Reading a nanobody interface with a deazaflavin-dependent oxidoreductase

The target is a bacterial deazaflavin-dependent oxidoreductase of the nitroreductase family: MQERTVPQEPPYLYLTTTGRRSGRPHQIEIWFTTHEGRCFVISERAESADWVRNLRREPRVTISVGSRDAAPIAARARVLAAGRERALWDAVRARSVEKYGWGDGLVVEIEPSAER

The starting nanobody is: QVQLVESGGGLVQAGGSLRLSCAASGRTDSIKFVGWFRQAQGKEREFVATISLYSGSAYYTNSVKGRFTISRDDATNTVYLQMNSLKPEDTAIYYCAALVGHGPYGLRHPDDWDYWGQGTQVTVSS

The predicted pose of the binder on its target:
């Protein structure tokens, strides 16, 4: 296989959450994977990451795929339950290890929404 | 602005052990991952192991799993590579690397890493 360096999907997702104290948008650049039309991101800091705390309070988020300039997509985020969703949890972490060489942390599913 | 200094390399008989050290200085609070890479004569630099400085989670290339252990000392900004059951094919220059961000190709790819040490030679004789 002459596949050398270019990921089949882009390397970054730009995730905007609503700051739980300020109410302001807070955008991060983050590694992600996809599965069945949904995006998944992993929080190394798990529940202590500010963006995780933000989306637990306000699960409506915005994503831009691949670049900050990509058209924003409204989405809904949720933290996966490792016990009840073991197969999906394991699959997402394994995909992240395959893509980036890392996959340890809390799994967050981001599903694009129907329009407003 | 991070400096990395490796130590602990040397000559060892097959089956033996070595512990490599990677001491970090400068703006070390920004480092997210530390990794070890190695380069054998005439080959490309290859991934050996990484550790997250936040969680302590470690990942290894398949040929060293069960023999090498990467670990950290939070108090001294030092990462170690314990190399057991060494084989002649482990002979290489070992490089420590640090990553402050997250590059587009991932942790196994040398091009993603921001800072590199000078390397330390490990030679395993039969």
């Amino acid at each position: 296989m002459q596949e050398r360096t270019v990921p089949q999907e882009p390397p970054y997702l730009y995730l905007t959450t609503t700051g739980r104290r300020s109410g302001r948008p807070h955008q991060i650049e983050i590694w992600f994977t996809t599965h069945e039309g949904r995006c998944f991101v992993i929080s190394e800091r798990a529940e202590s990451a500010d963006w995780v705390r933000n989306l637990r309070r306000e699960p409506r988020v915005t994503i831009s795929v691949g670049s900050r300039d990509a058209a924003p997509i409204a989405a809904r985020a949720r933290v996966l339950a490792a016990g009840r969703e073991r197969a999906l949890w394991d699959a997402v972490r394994a995909r992240s290890v395959e893509k980036y060489g890392w996959g340890d942390g809390l799994v967050v599913e981001i599903e694009p929404s129907a329009e407003r | 602005q991070v400096q990395l200094v490796e130590s602990g390399g040397g000559l060892v008989q097959a089956g033996g052990s070595l512990r490599l050290s990677c001491a970090a200085s400068g703006r070390t609070d920004s480092i997210k991952f530390v990794g070890w890479f190695r380069q054998a004569q005439g080959k490309e630099r290859e991934f050996v192991a990484t550790i997250s400085l936040y969680s302590g989670s470690a990942y290894y290339t398949n040929s060293v799993k069960g023999r090498f252990t990467i670990s950290r000392d939070d108090a001294t900004n030092t990462v170690y590579l314990q190399m057991n059951s060494l084989k002649p094919e482990d002979t290489a220059i070992y490089y420590c690397a640090a990553l402050v961000g997250h590059g587009p190709y991932g942790l196994r790819h040398p091009d993603d890493w921001d800072y590199w040490g000078q390397g330390t030679q490990v030679t395993v004789s039969s």

Numbering runs sequentially along each chain. All structures and effects on binding here are computed estimates, not measurements.

The nanobody's CDR1 rests Phe33 on target Trp102, while CDR2 reaches target Glu44, Arg45, Val97 and Asp104. CDR3 stretches from target Pro11 and Tyr12, across Trp31, to the helix ending at Tyr100. Each step mutates the parent, the best nanobody so far.

What follows from Ser55→Arg, Tyr59→Asp, Tyr105→Lys and Leu107→Phe? Ser55 grazes target Glu44 and Asp104, Tyr105 grazes Lys99, Tyr59 contacts Val97, Trp102 and nearby backbone, and Leu107 lies against Trp31 and Trp102. The set is predicted to be severely damaging, with no reliable pose. Repulsion between Asp59 and target Asp104 is one possible cause.

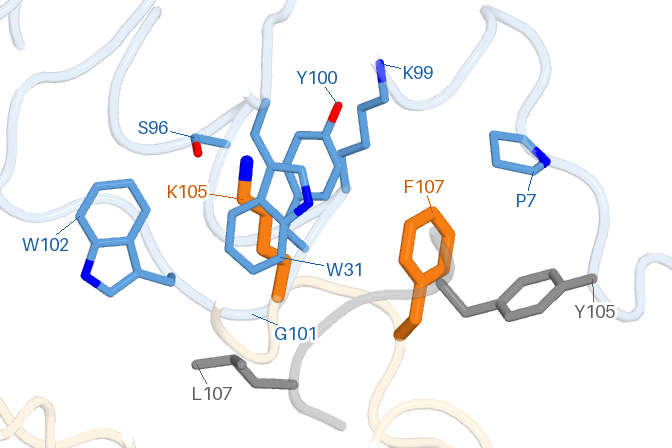
Tyr105→Lys and Leu107→Phe, overlaid on the parent's pose near target Trp31, Lys99 and Trp102, with old side chains gray, new ones orange and target residues blue. The close-ups each come from a single predicted structure, whose polar contacts are dashed; a bond that most other predictions lack is treated as absent in the text.

How do Gly103→Ile and Arg108→Tyr fare? Gly103's backbone hydrogen-bonds to target Trp31, and Arg108 bonds to the backbone of Val97 and Glu98. The modelled interface deteriorates sharply, and placement becomes uncertain. Isoleucine may crowd the loop, and tyrosine probably cannot replace arginine's bonds.

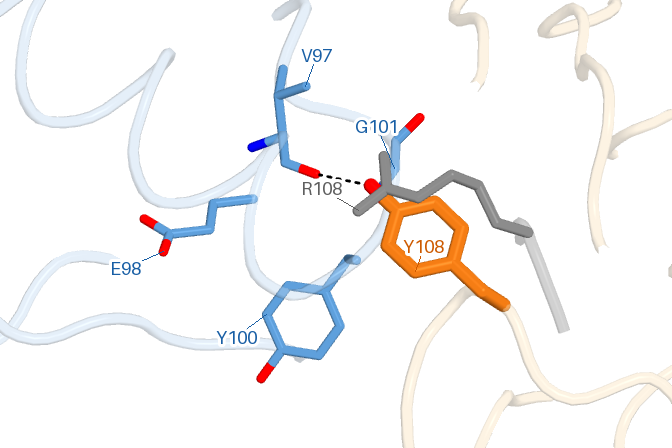
Arg108→Tyr beside target Val97, Glu98 and Gly101.

What about Lys32→Arg, where the CDR1 lysine makes no lasting contact? It is predicted to be advantageous and joins the parent. Arg32 forms a salt bridge with target Glu44, and Ser55 gains a hydrogen bond to Asp104. Arginine's broad charged tip probably engages the carboxylate more readily.

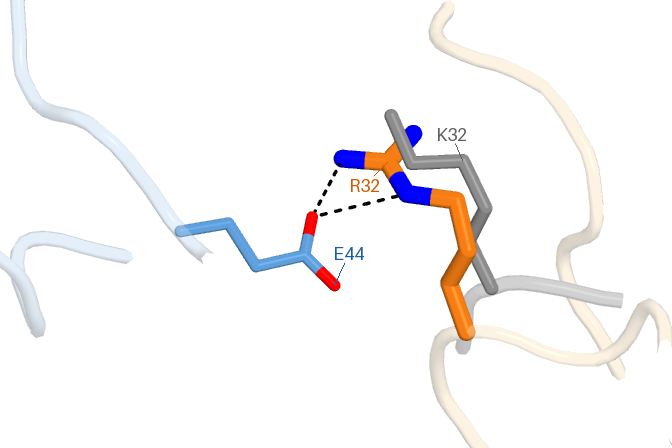
Lys32→Arg beside target Glu44.

How do Tyr54→Phe, Tyr59→Glu, Gly106→Leu and Leu107→Val combine? Tyr54 rests on target Glu44 and Arg45, Tyr59 on Val97 and Trp102, and Leu107 on both tryptophans, while Gly106 brushes Trp31 and Tyr100. The variant comes out far behind in the prediction, without a dependable pose. Added acid near target Asp104 or crowding in CDR3 could be responsible.

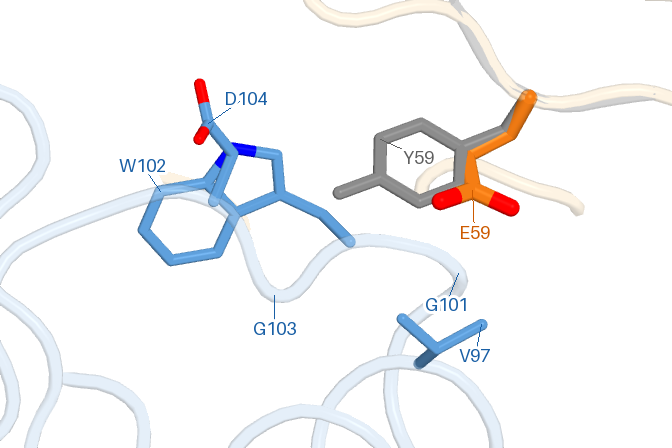
Tyr59→Glu overlaid on the parent's pose near target Val97, Trp102 and Asp104.

What do Tyr59→Leu and His102→Leu do? Tyr59 bonds to the backbone of target Gly103 and Asp104, while His102 bonds to Glu29 and Tyr12 and touches Trp31. The modelled interface improves, and both are kept. Leu59 now touches target Gly101, and Leu102 retains the backbone bond to Tyr12 and the Trp31 contact. Nonpolar fit may outweigh the lost hydrogen bonds, though neither mutation can be credited alone.

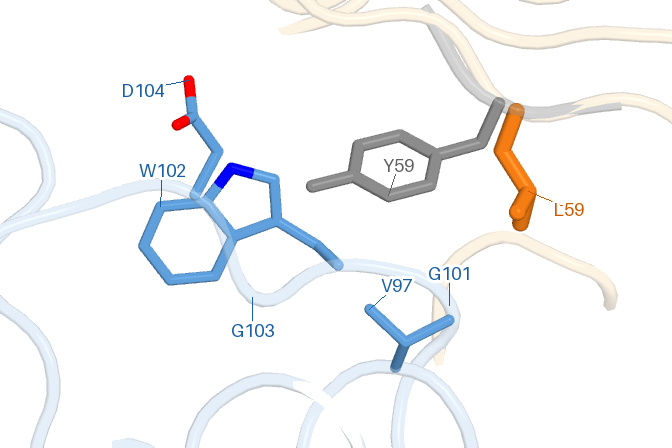
Tyr59→Leu near target Val97, Gly101 and Trp102.

Does Leu99→Met matter, given that this CDR3 leucine has no persistent contact? It is predicted to be tolerated, and the parent stays. Methionine reaches target Trp31, apparently to little benefit.

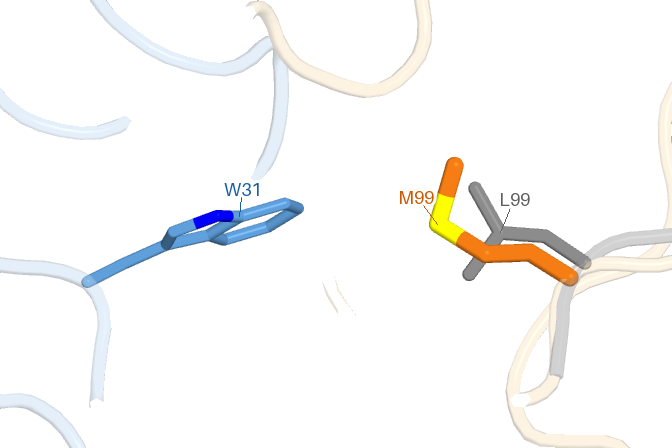
Leu99→Met beside target Trp31.

What comes of Phe33→Met, Leu102→Val, Gly103→Ile and Leu107→His? Phe33 touches target Trp102, and the others all meet Trp31. The combination is expected to reduce affinity greatly, and no trustworthy pose emerges. It may disrupt too much of the cover over the tryptophans.

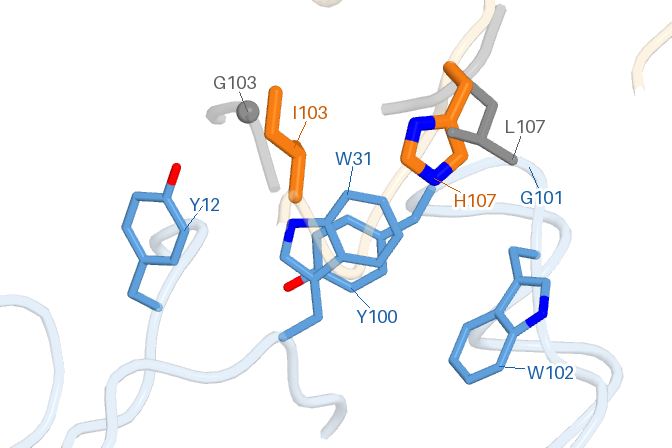
Leu107→His and Gly103→Ile overlaid on the parent's pose near target Trp31 and Trp102.

How do Pro104→Phe and Leu107→Tyr compare with the parent? Pro104 nestles against target Pro11 and Tyr12, and Leu107 against Trp31, Gly101 and Trp102. They come out far behind in the prediction, with the pose unresolved. The larger rings may not fit, and removing proline may loosen CDR3.

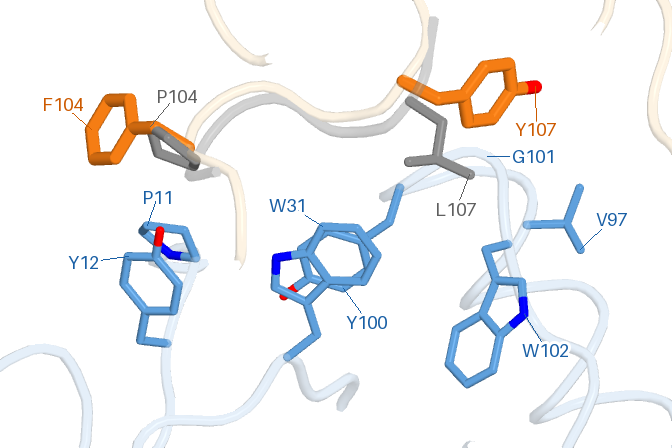
Leu107→Tyr and Pro104→Phe overlaid on the parent's pose near target Pro11, Tyr12 and Trp31.

And Tyr54→His with Gly106→Thr? The tyrosine leans on target Glu44 and Arg45, and the glycine skims Trp31 and Tyr100. The pair is predicted to be highly damaging, leaving no settled pose. Histidine offers less nonpolar surface, and threonine may restrict the loop.

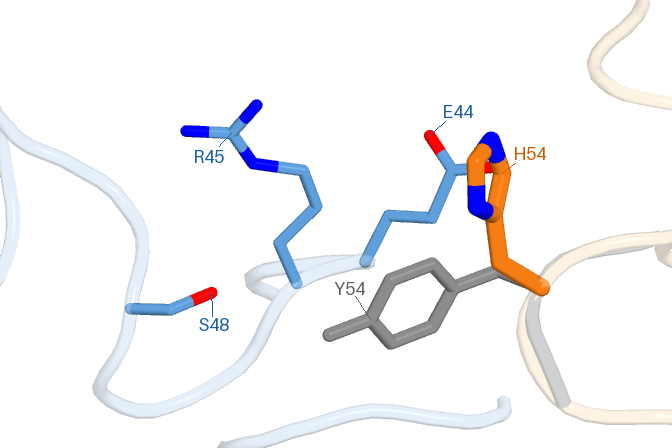
Tyr54→His overlaid on the parent's pose near target Glu44 and Arg45.

What happens with Ser55→His, Ser57→Lys, Pro104→Ile and Arg108→Thr? Both serines bond to target Asp104, Pro104 meets Pro11 and Tyr12, and Arg108 bonds to the helix backbone. The modelled interface deteriorates greatly and cannot be placed reliably. Threonine is probably too short to reach the helix, though any of these mutations could contribute.

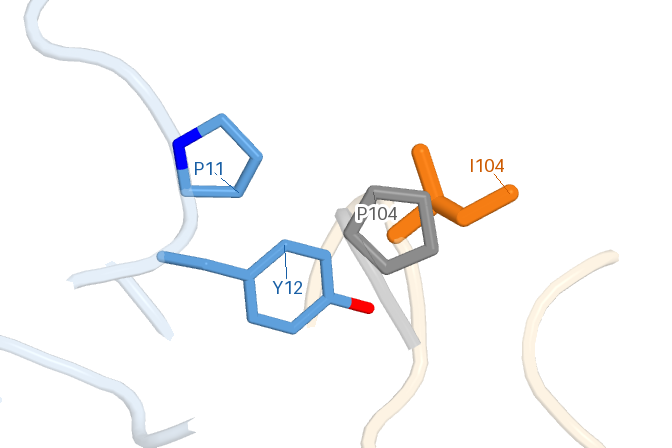
Pro104→Ile overlaid on the parent's pose near target Pro11 and Tyr12.

Where do Tyr54→Phe, Ser55→Arg, Leu99→Met and Tyr105→Arg lead? Tyr54 contacts target Glu44 and Arg45, Ser55 bonds to Asp104, Leu99 lacks a stable partner, and Tyr105 grazes Lys99. The set is expected to enhance affinity and becomes the parent. Arg55 touches target Glu44 and binds Asp104 through a salt bridge and a backbone hydrogen bond. Phe54 keeps the tyrosine's contacts, Arg105 stays peripheral, Met99 and Phe33 reach Trp31, and Leu107 leaves Trp102. Charge pairing plausibly helps, but is not isolated.

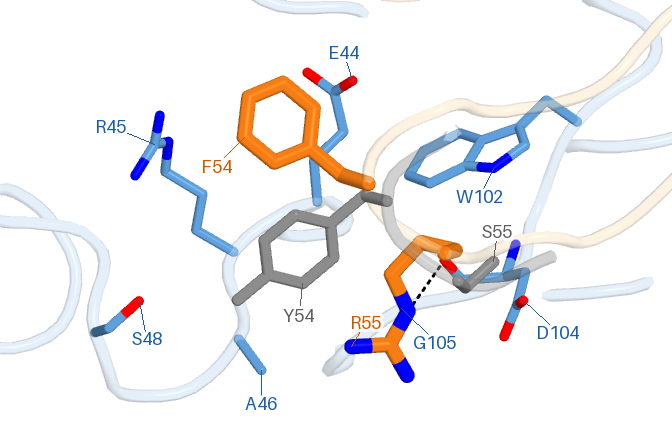
Ser55→Arg and Tyr54→Phe near target Glu44, Arg45 and Asp104.

What does Gly106→Leu do alone, when the glycine only brushes target Trp31 and Tyr100? It is predicted to be severely damaging, with no credible pose. The loop probably needs glycine's small size or backbone freedom, which could also explain the earlier losses involving leucine and threonine here.

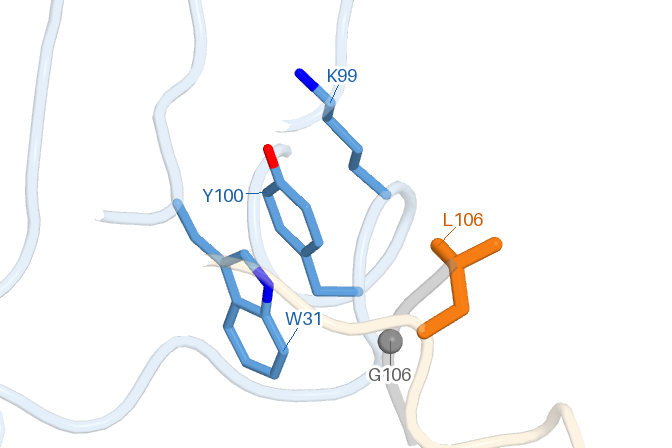
Gly106→Leu overlaid on the parent's pose near target Trp31 and Tyr100.

How about Leu102→Phe, where leucine touches target Trp31 and bonds through its backbone to Tyr12? It comes out level in the prediction and is not adopted. Phe102 keeps these contacts, adds a backbone bond to Trp31 and reaches Glu44, but Met99 loses Trp31. The changes may cancel.

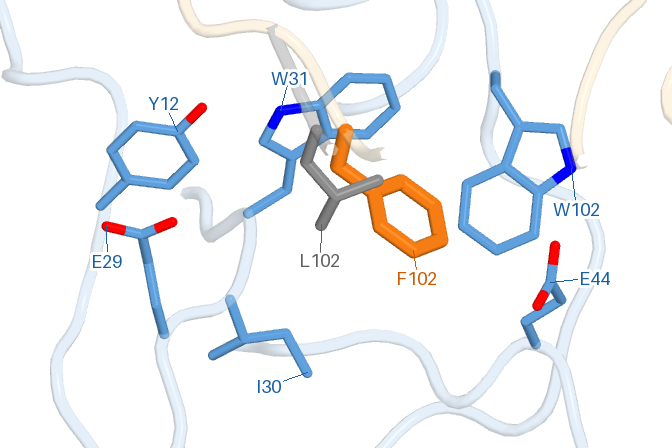
Leu102→Phe near target Tyr12, Trp31 and Glu44.

What results from Phe33→Gly and Phe54→Tyr? Phe33 spans target Trp31 and Trp102, and Phe54 meets Glu44 and Arg45. The modelled interface deteriorates sharply. Gly33 makes no lasting contact, Arg32 loses its salt bridge, and Met99 loses target Trp31. Tyr54 keeps its contacts and served in earlier parents, so the missing ring at 33 is the likelier cause.

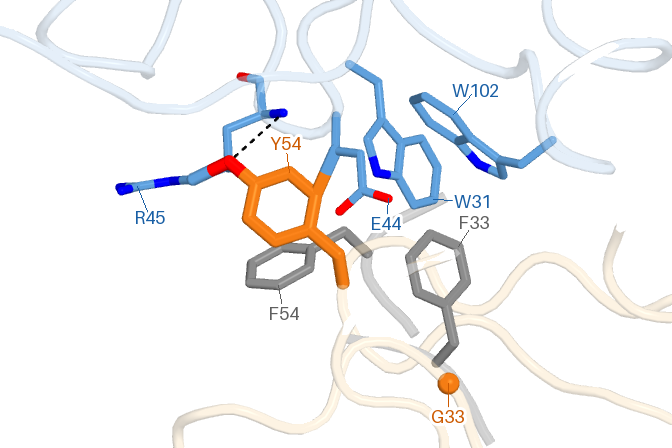
Phe54→Tyr and Phe33→Gly near target Trp31, Glu44, Arg45 and Trp102.

How do Phe33→Met, Leu102→Glu, Gly103→Leu and Arg108→His perform? The first three sites contact target Trp31, and Arg108 bonds to the Val97 and Glu98 backbone. The variant comes out far behind in the prediction, its placement uncertain. Glutamate near target Glu29 and bulk at binder position 103 are both suspects.

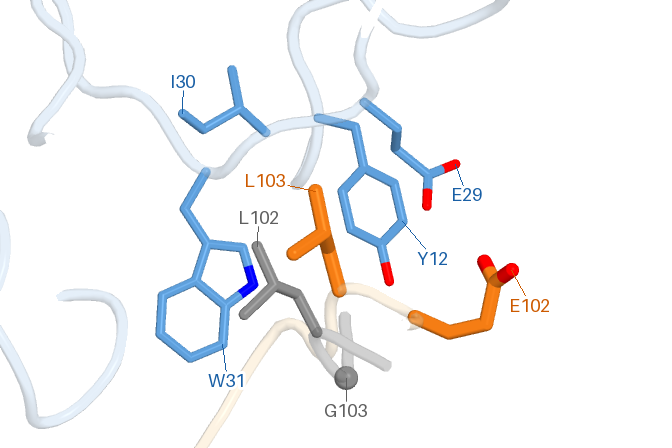
Leu102→Glu and Gly103→Leu overlaid on the parent's pose near target Glu29 and Trp31.

What of Arg32→Leu, Ser52→Gly, Arg55→Leu and Leu102→Tyr? The arginines pair with target Glu44 and Asp104, Ser52 grazes Trp102, and Leu102 meets Tyr12 and Trp31. The set is expected to reduce affinity. The new leucines still touch the acids, Tyr102 bonds to target Glu44 and reaches Ile30, and Leu107 regains Trp102. These contacts apparently cannot replace the salt bridges.

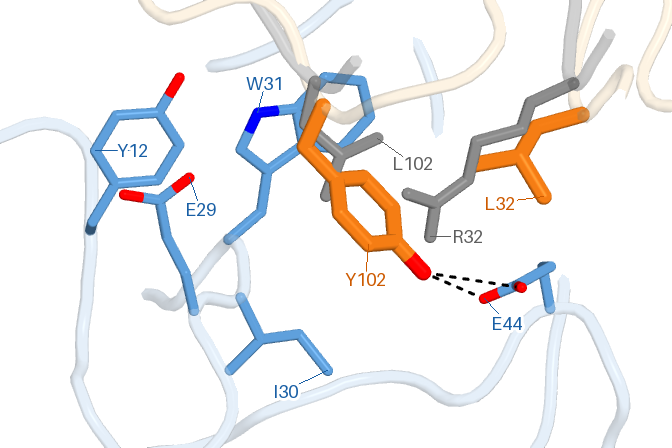
Leu102→Tyr and Arg32→Leu near target Ile30, Trp31 and Glu44.

How do Ser57→Thr and Leu107→Ile turn out? Ser57 bonds to target Asp104, while Leu107 touches Trp31 and Gly101 and shares a backbone bond with Tyr100. The pair is predicted to be damaging. Thr57 keeps its bond, but Ile107 trades target Trp31 for Trp102, and Arg55 and Arg108 lose backbone bonds to Asp104 and Glu98 respectively. Branching close to the backbone may shift the fit.

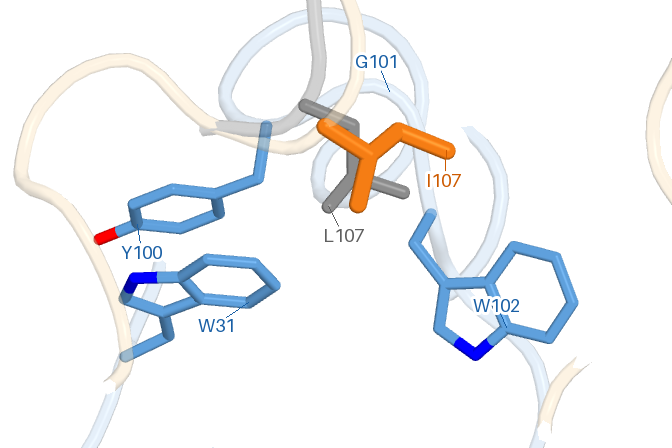
Leu107→Ile near target Trp31, Gly101 and Trp102.

The best design carries Lys32→Arg, Tyr54→Phe, Ser55→Arg, Tyr59→Leu, Leu99→Met, His102→Leu and Tyr105→Arg. It comes out far ahead of the start in the prediction, with a confidently modelled interface: QVQLVESGGGLVQAGGSLRLSCAASGRTDSIRFVGWFRQAQGKEREFVATISLFRGSALYTNSVKGRFTISRDDATNTVYLQMNSLKPEDTAIYYCAAMVGLGPRGLRHPDDWDYWGQGTQVTVSS

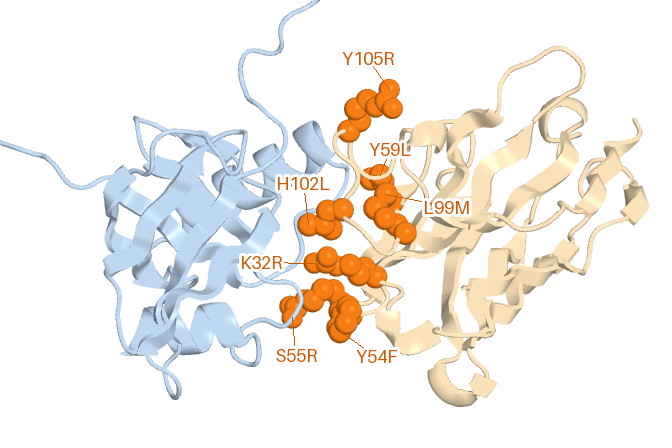
The final complex, with the target pale blue, the binder pale orange and mutated side chains as orange spheres.

For this target, the predictions favor arginines at binder positions 32 and 55 facing target Glu44 and Asp104, supported by Ser57 and an aromatic ring at 54. They favor nonpolar cover over target Trp31 and Trp102 from Phe33, Leu107 and leucine or phenylalanine at 102, with Leu59 nearby. Pro104 against target Pro11 and Tyr12, and Arg108 at the helix end, appear worth keeping. They disfavor enlarging Gly106 and, on evidence from combined mutations only, enlarging Gly103, replacing Leu107, removing the ring at 33, or placing acids at binder positions 59 and 102.